Substitutions in a minibinder against glutamate--tRNA ligase

The target was glutamate--tRNA ligase from Nitrososphaerota.

Target sequence: MGLTKNAHIIKILIPKQLFIDDKFNEDSLEELEAYTEPHYLQLKDGEEIQFVRFGYCRKDSQNQAIFTHK

Starting binder sequence: SSFSRPMRISVDVRDERDAREINREFEREARRRGFPARLHAGPDSGGRPRLYLLPTDEFYNNFNPSRLSEREARRKFRELGRILRRIAERRRQ

Predicted structure:
């Protein structure tokens, strides 16, 4: 993810297991903010994109992506 | 183009036991419908735990690319969201 003029800020959601060793994980949805490139805005909802040095995400909306894997 | 609204559906939970029961019932219903889906937990802005349904990789792997269009996948997601809310509502009263 890079910083550019007129960069768009999105939320990246990182889903994790709800139960770890049968214990409830109240932090099984991590959130972070990121700046996106203009290309992100052109993606259709559901499309996958690689954020360099972070991993692969799937676009959920213009303001949110879901982390899938490294 | 205009901003899309994110697809995120959530319900309040009272405690871990409530979360476990809601999750068990939800996963069972999702599986019965052919749409395995998982819930995740995070605080609301008030710090109270909530369960979230998200369009995760698991969800998309069951529908895309060869099975359903994005529109159809989002419709099924909303159906799962209604189920989740119904389960949670029954447990409140």
């Amino acid at each position: 993810m890079g910083l550019t003029k007129n960069a768009h800020i999105i939320k990246i959601l990182i889903p994790k297991q709800l139960f770890i060793d049968d214990k409830f994980n109240e932090d099984s949805l991590e959130e972070l903010e990121a700046y996106t490139e203009p290309h992100y805005l052109q993606l259709k909802d559901g499309e996958e994109i690689q954020f360099v040095r972070f991993g692969y995400c799937r676009k959920d909306s213009q303001n949110q992506a879901i982390f899938t894997h490294k | 183009s205009s901003f899309s609204r994110p697809m995120r559906i959530s319900v309040d939970v009272r405690d871990e036991r409530d979360a476990r029961e809601i999750n068990r019932e939800f996963e069972r219903e999702a599986r019965r419908r052919g749409f395995p889906a998982r819930l995740h937990a995070g605080p609301d802005s008030g710090g109270r735990p909530r369960l979230y349904l998200l369009p995760t990789d698991e969800f998309y792997n069951n529908f895309n690319p060869s099975r359903l269009s994005e529109r159809e996948a989002r419709r099924k997601f909303r159906e799962l969201g209604r189920i989740l809310r119904r389960i949670a509502e029954r447990r409140r009263q």

Nothing was measured at the bench: all structures and effects on binding are computed predictions.

The first mutant, Y52R/Y60R, had far lower predicted affinity than the starting design, which remained the reference. Binder Y52, on strand 3, had rested on target L29, while binder Y60, on helix 2, had lain against target G46 and R58. The mutant could not be placed on the target with confidence. One arginine would face a hydrocarbon side chain and the other a positive charge, so either substitution could have been responsible.

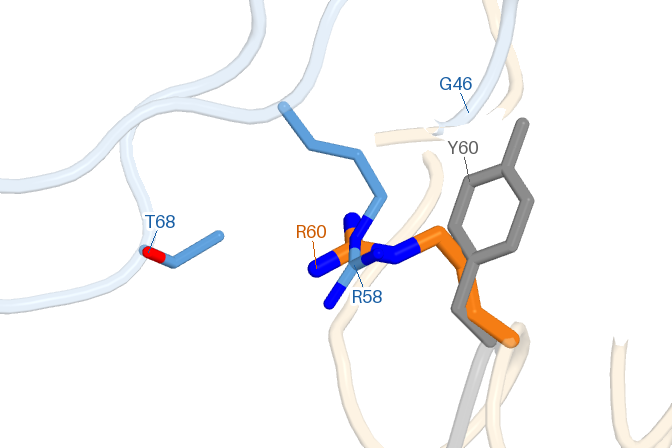
Y60R, overlaid on the earlier design's pose near target G46, R58 and T68, with the old side chain in gray, the new one in orange and target residues in blue. Only one of the repeated predictions is pictured each time, with dashes for its possible hydrogen bonds; the description keeps to bonds found in a majority of the models.

E16W/R20N sharply reduced predicted binding. On binder helix 1, E16 had contacted target F24, and R20 had leaned on target F19 while forming a salt bridge with target D22 and a hydrogen bond to its backbone. No reliable complex emerged. Asparagine has neither the reach nor the charge of arginine, although the bulky tryptophan may also have interfered.

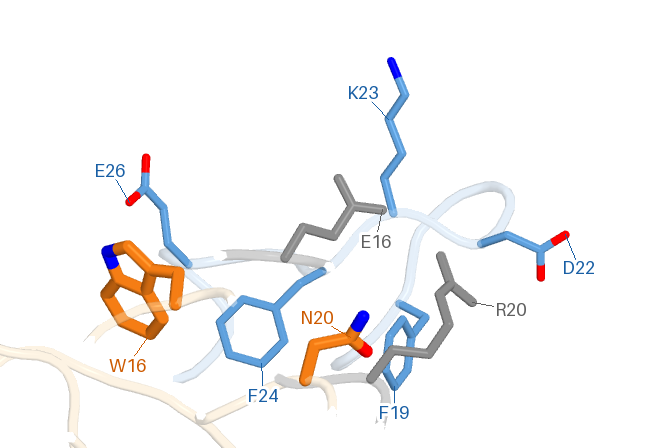
R20N and E16W beside target F19, D22, K23, F24 and E26.

With V13I, predicted affinity was higher, and this mutant became the reference. The valine, in a binder loop, had made no consistent contact with the target, whereas isoleucine just reached target F24. Elsewhere, binder F3 lost its contact with target Q62. The extra carbon may have helped cover the aromatic ring, though so light a touch is only a partial explanation.

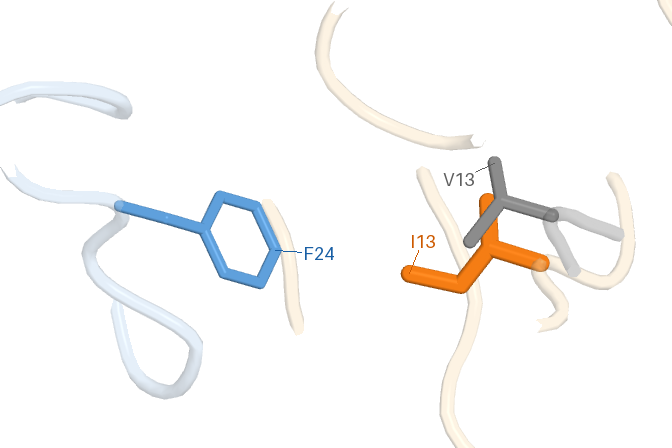
V13I next to target F24.

R8K/H40A improved predicted binding, and both substitutions were kept. In the binder's N-terminal loop, R8 had formed a salt bridge with target E31; lysine only grazed target Q64. On strand 2, binder H40 had contacted target P15 and S28 and hydrogen-bonded to the backbone of target K16. Alanine sat against target S28 and L29, and binder L54 gained contact with P15. The smaller residue may have let the surfaces settle differently, but neither substitution was tested alone.

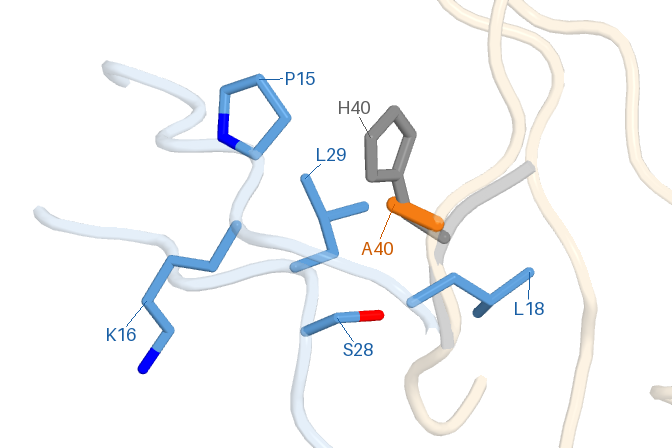
H40A among target P15, K16, L18, S28 and L29.

A40F/N61R left predicted binding essentially unchanged and was not adopted. Phenylalanine traded the alanine's contacts with target S28 and L29 for target P15 and K16, and binder L54 lost its hold on P15. On helix 2, binder N61 had hydrogen-bonded to target R58, while arginine found no lasting partner. Gains and losses may have cancelled, and position 40 could evidently accommodate a large ring.

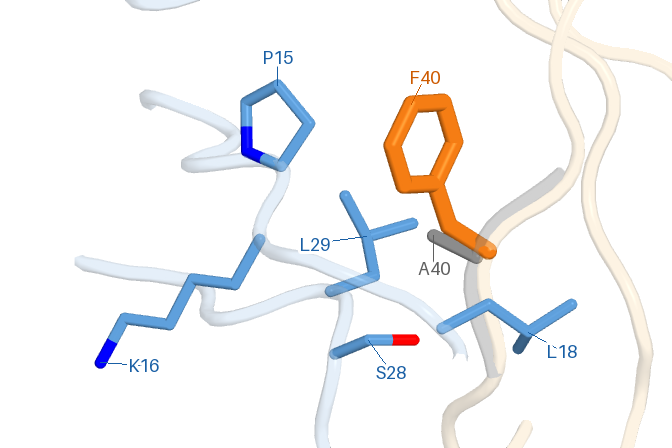
A40F with target P15, K16, L18, S28 and L29.

With S4N/R38K, predicted affinity stayed about where it was, and the reference stood. Binder loop residue S4 had brushed target S61, and asparagine added an equally faint contact with target D45. On strand 2, binder R38 had lain against target P15 and hydrogen-bonded to the backbone of target K16; lysine kept neither interaction. These contacts therefore seemed dispensable, unless the asparagine compensated for them.

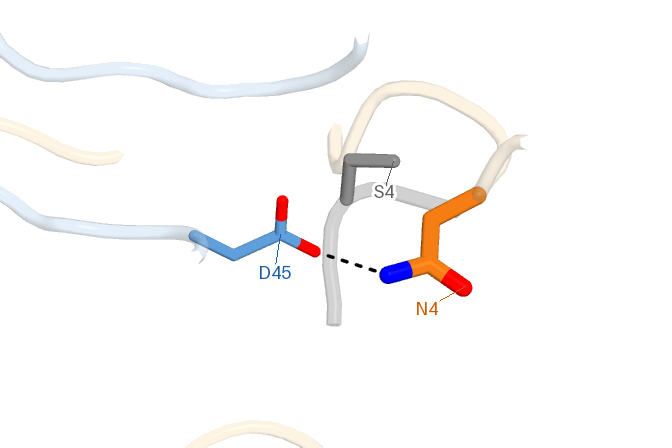
S4N near target D45, with the old binder overlaid on the new pose.

M7L/L51F raised predicted affinity and became the new reference. Binder L51, on strand 3, had contacted only target L18, whereas phenylalanine reached both L18 and F24. In the binder loop, leucine gave up the contact of M7 with target D60. Binder Y60 gained contact with that aspartate, and binder A40 lost contact with target S28. An aromatic ring spanning two hydrophobic side chains is a plausible source of the gain, but M7L may have contributed.

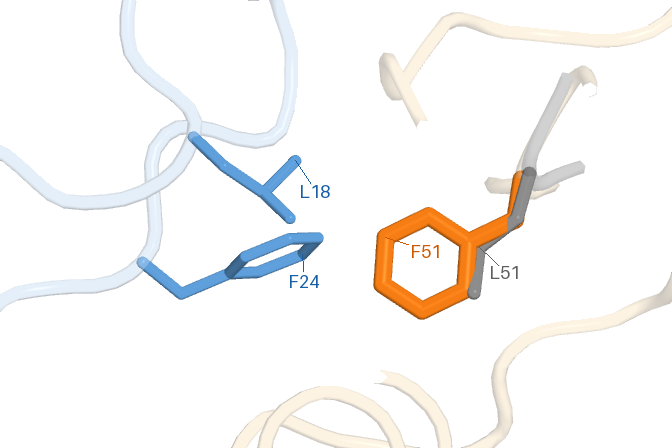
L51F beside target L18 and F24.

For P49L/N61R, predicted affinity was lower, so it was set aside. Binder P49, on strand 3, had only skimmed target E26. Leucine settled against both E26 and F24, but binder I13 lost its own contact with that phenylalanine. At binder position 61, a hydrogen bond to target R58 gave way to two positive charges in close proximity. Repulsion was a possible cost, although the earlier mutant containing N61R had shown neither this close approach nor a net penalty.

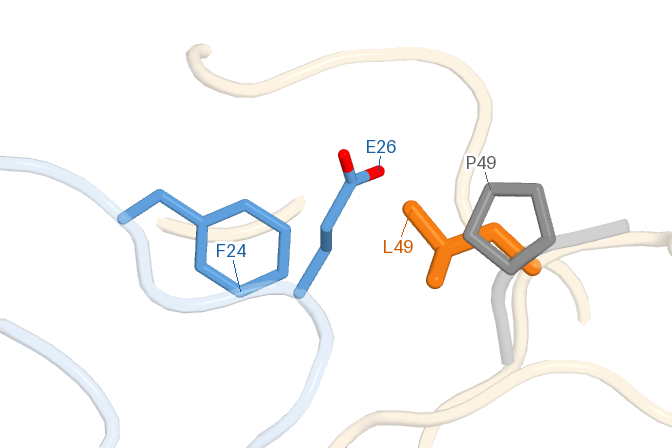
P49L beside target F24 and E26.

L54R/Y60M greatly reduced predicted binding. Binder L54, on strand 3, had covered target P15. Binder Y60 had fitted among target G46, R58, D60 and I66, with a hydrogen bond to the aspartate. The mutant had no dependable bound arrangement. Methionine lacks the tyrosine's ring and hydroxyl, and arginine would bring charge to a nonpolar contact, so both were plausible liabilities.

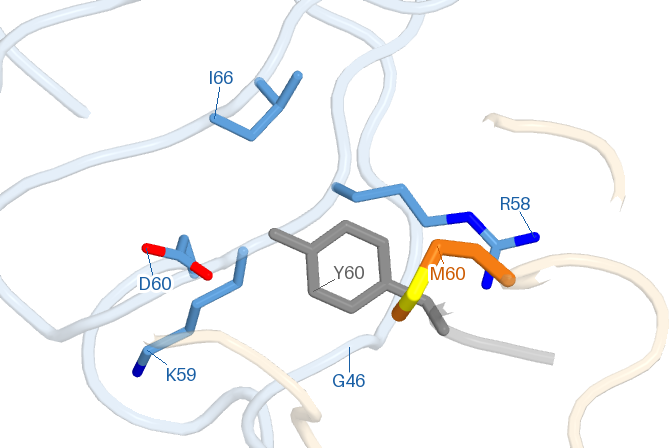
Y60M, overlaid on the earlier design's pose, with target G46, R58, K59, D60 and I66.

For A41L/Y52V, predicted affinity was much lower. Binder A41, on strand 2, had nestled against target F24 and E26 and formed backbone-to-backbone hydrogen bonds with target S28 and L29, while binder Y52 had covered L29. How the mutant would sit was uncertain. Backbone pairing demands a close approach, which leucine may have obstructed, and valine may have been too short to replace the tyrosine.

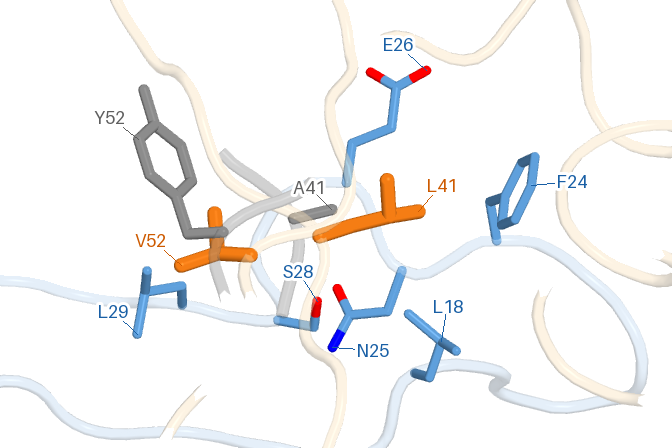
A41L and Y52V with target L18, F24, N25, E26, S28 and L29.

P49L alone made no appreciable difference to predicted binding and was not kept. Leucine again replaced a faint contact with target E26 by fuller ones with F24 and E26, and binder I13 again lost F24. Binder L54 also gained contact with target L29. The two binder residues near F24 appeared to compete for it. This result pointed to N61R as the cause of the loss in P49L/N61R, at least in that combination.

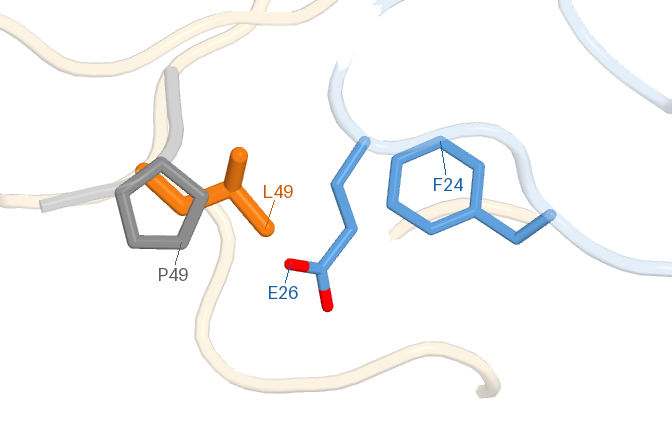
P49L as a single substitution, near target F24 and E26.

R20H/F63A lowered predicted affinity by a wide margin. Histidine preserved the arginine's contacts with target F19 and D22, including the hydrogen bond to the backbone, but not the salt bridge. Binder F63, on helix 2, had lain over target D45 and G46, which alanine did not reach, and binder Y60 lost its packing against target D60 and I66. Two separate patches thus lost interactions, and their shares of the damage could not be separated.

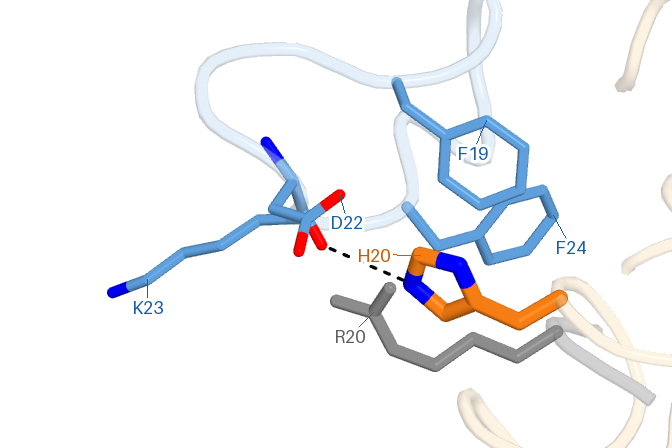
R20H facing target F19, D22, K23 and F24.

With A40T/D57E, predicted binding fell steeply. Binder A40 had touched target L29. Binder D57, on helix 2, had formed a salt bridge with target R58 and contacted target T68, close to the negative charge of target E48. No trustworthy placement was obtained. Threonine branches next to the backbone and may have crowded the paired strands, while the longer glutamate may have shifted its charge away from R58 or toward E48.

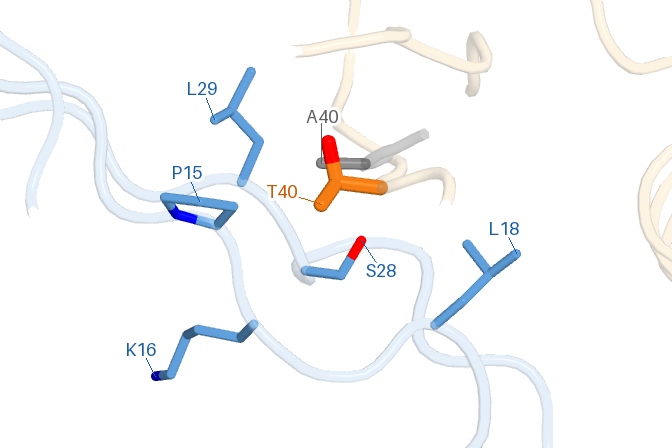
A40T among target P15, K16, L18, S28 and L29.

R20Y/L54K gave far lower predicted affinity than the reference. It removed the binder arginine that engaged target F19 and D22, along with the leucine on target P15, and its own contacts could not be established. Like the earlier replacements of R20, tyrosine could not supply the salt bridge, and like arginine at position 54, lysine put charge at a nonpolar site. Either could account for the loss.

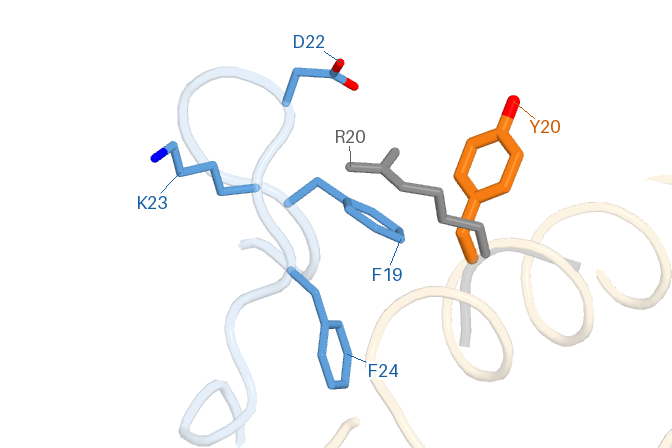
R20Y, overlaid on the earlier design's pose, with target F19, D22, K23 and F24.

L39K/G42S reduced predicted binding. Both positions lie on binder strand 2. Lysine made fuller contact with target L18 than leucine had, and serine turned a glancing contact with target E26 into a hydrogen bond between backbones. Binder P6, L7 and R38 also gained interactions with target Q64, D60 and P15, respectively. These added contacts did not explain the decline.

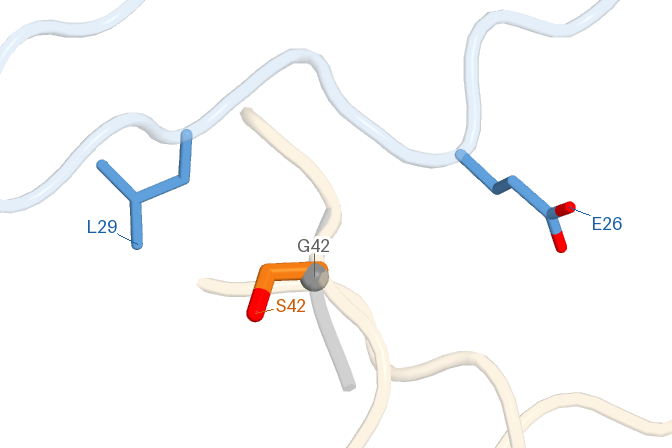
G42S beside target E26 and L29.

R38W/N61W had much lower predicted affinity. Binder R38 had rested on target P15 with a hydrogen bond to the backbone of target K16, and binder N61 had hydrogen-bonded to target R58. The mutant's position on the target was unresolved. Earlier mutants had given up each of these interactions without a net penalty, so the bulk of one or both tryptophans was a likelier cause than the missing bonds.

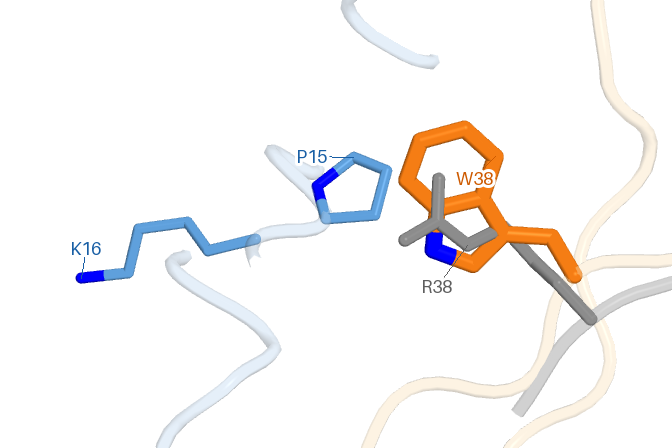
R38W beside target P15 and K16.

In K8V/A40V, predicted binding was severely reduced. Binder K8 had lain near the like charge of target K11, and binder A40 had touched target L29; the new contacts could not be assigned reliably. Removing a repulsion should not itself be harmful, which cast suspicion on position 40. Valine shares threonine's branching next to the backbone and may have crowded the site in the same way, though neither was tested alone.

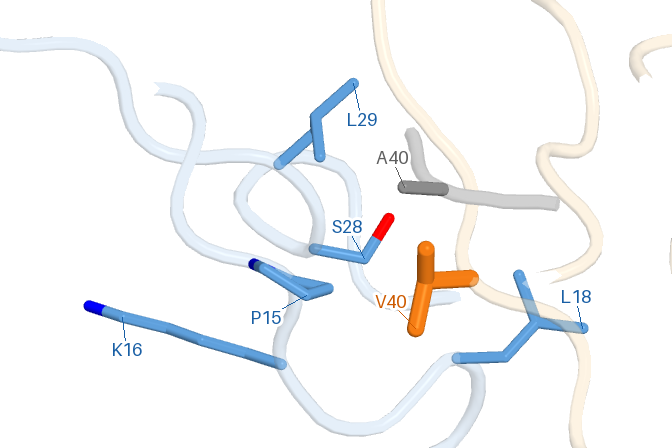
A40V among target P15, K16, L18, S28 and L29.

P43R/L54V had higher predicted affinity and took over as the reference. Binder P43, on strand 2, had no regular partner, whereas arginine formed a salt bridge with target E26. Valine retained the leucine's contact with target P15, and binder P6 gained contacts with target L13 and L29 and a backbone hydrogen bond to target Q64. The new charge pair may have helped, as may a smaller hydrophobic residue that left room for the binder loop.

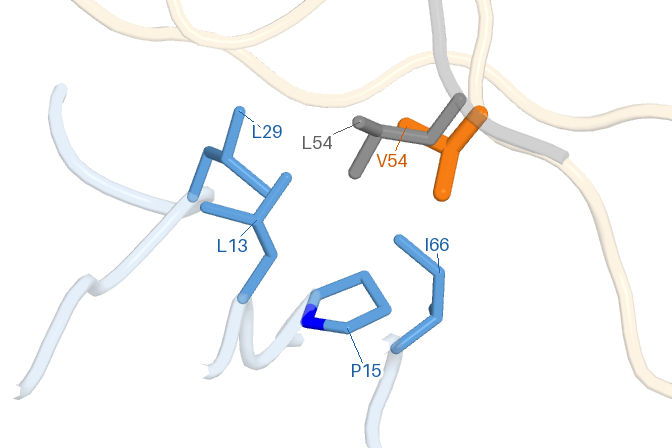
L54V with target L13, P15, L29 and I66.

A40N/E70D strongly reduced predicted binding. Where alanine had touched only target L29, asparagine also reached target P15 and S28 and hydrogen-bonded to the backbones of K16 and S28. On binder helix 3, aspartate stayed near the like charge of target D45, as E70 had. The binder loop exchanged partners: P6 lost target L13, L29 and Q64, L7 gained a backbone hydrogen bond to target D60, and K8 paired with target E31 while approaching target K11. Burying a polar amide or dislodging P6 may have outweighed the new bonds, and E70D could not be ruled out.

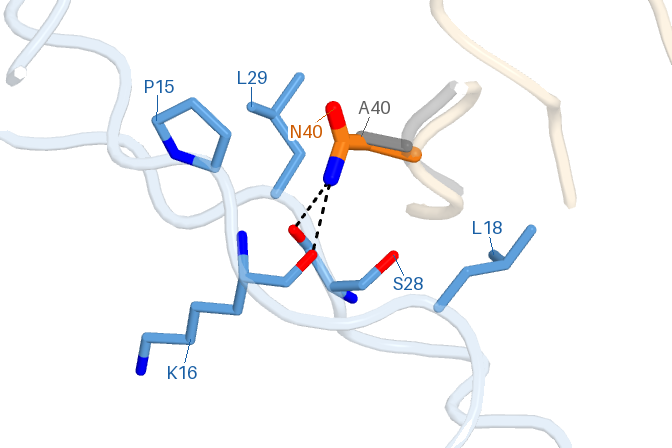
A40N among target P15, K16, L18, S28 and L29.

The best design was therefore the reference established by P43R/L54V. It carried M7L/R8K/V13I/H40A/P43R/L51F/L54V, had a confidently modelled interface, and had far higher predicted affinity than the starting design.

Final binder sequence: SSFSRPLKISVDIRDERDAREINREFEREARRRGFPARLAAGRDSGGRPRFYLVPTDEFYNNFNPSRLSEREARRKFRELGRILRRIAERRRQ

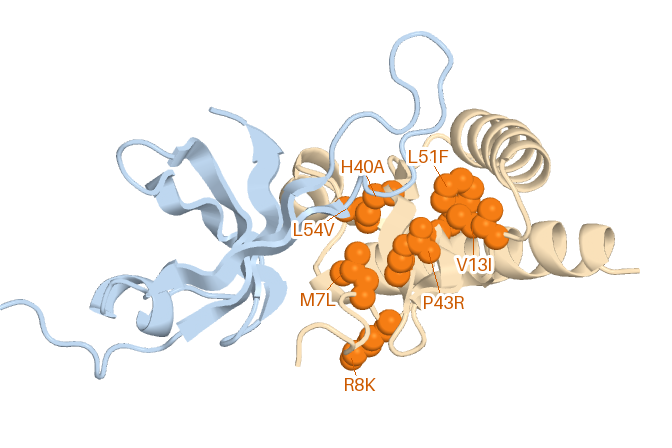
The final complex, with the target in pale blue, the binder in pale orange and the side chains that differ from the start as orange spheres.

The predictions favored a binder that paired its backbone with target S28 and L29 and covered the nearby nonpolar side chains. That meant alanine at binder positions 40 and 41, isoleucine at 13 against target F24, aromatic rings at 51 over target L18 and F24 and at 52 over target L29, and a modest hydrophobic residue at 54 on target P15, with binder P6 against target L13 and L29. Around this patch, binder R20, R43 and R74 met target D22, E26 and D45, respectively, and binder D57 met target R58. The rings of binder Y60 and F63 covered the surface around target G46.

Most substitutions came in pairs, so the cautions are provisional. The predictions went against mutants that put positive charge at binder positions 52, 54 or 60, replaced R20, removed the ring at 52, 60 or 63, enlarged A41, lengthened D57, or introduced tryptophan at 16, 38 or 61. Position 40 tolerated phenylalanine, but threonine, valine and asparagine each accompanied a large predicted loss. Extra contacts or hydrogen bonds alone were no assurance of higher predicted affinity.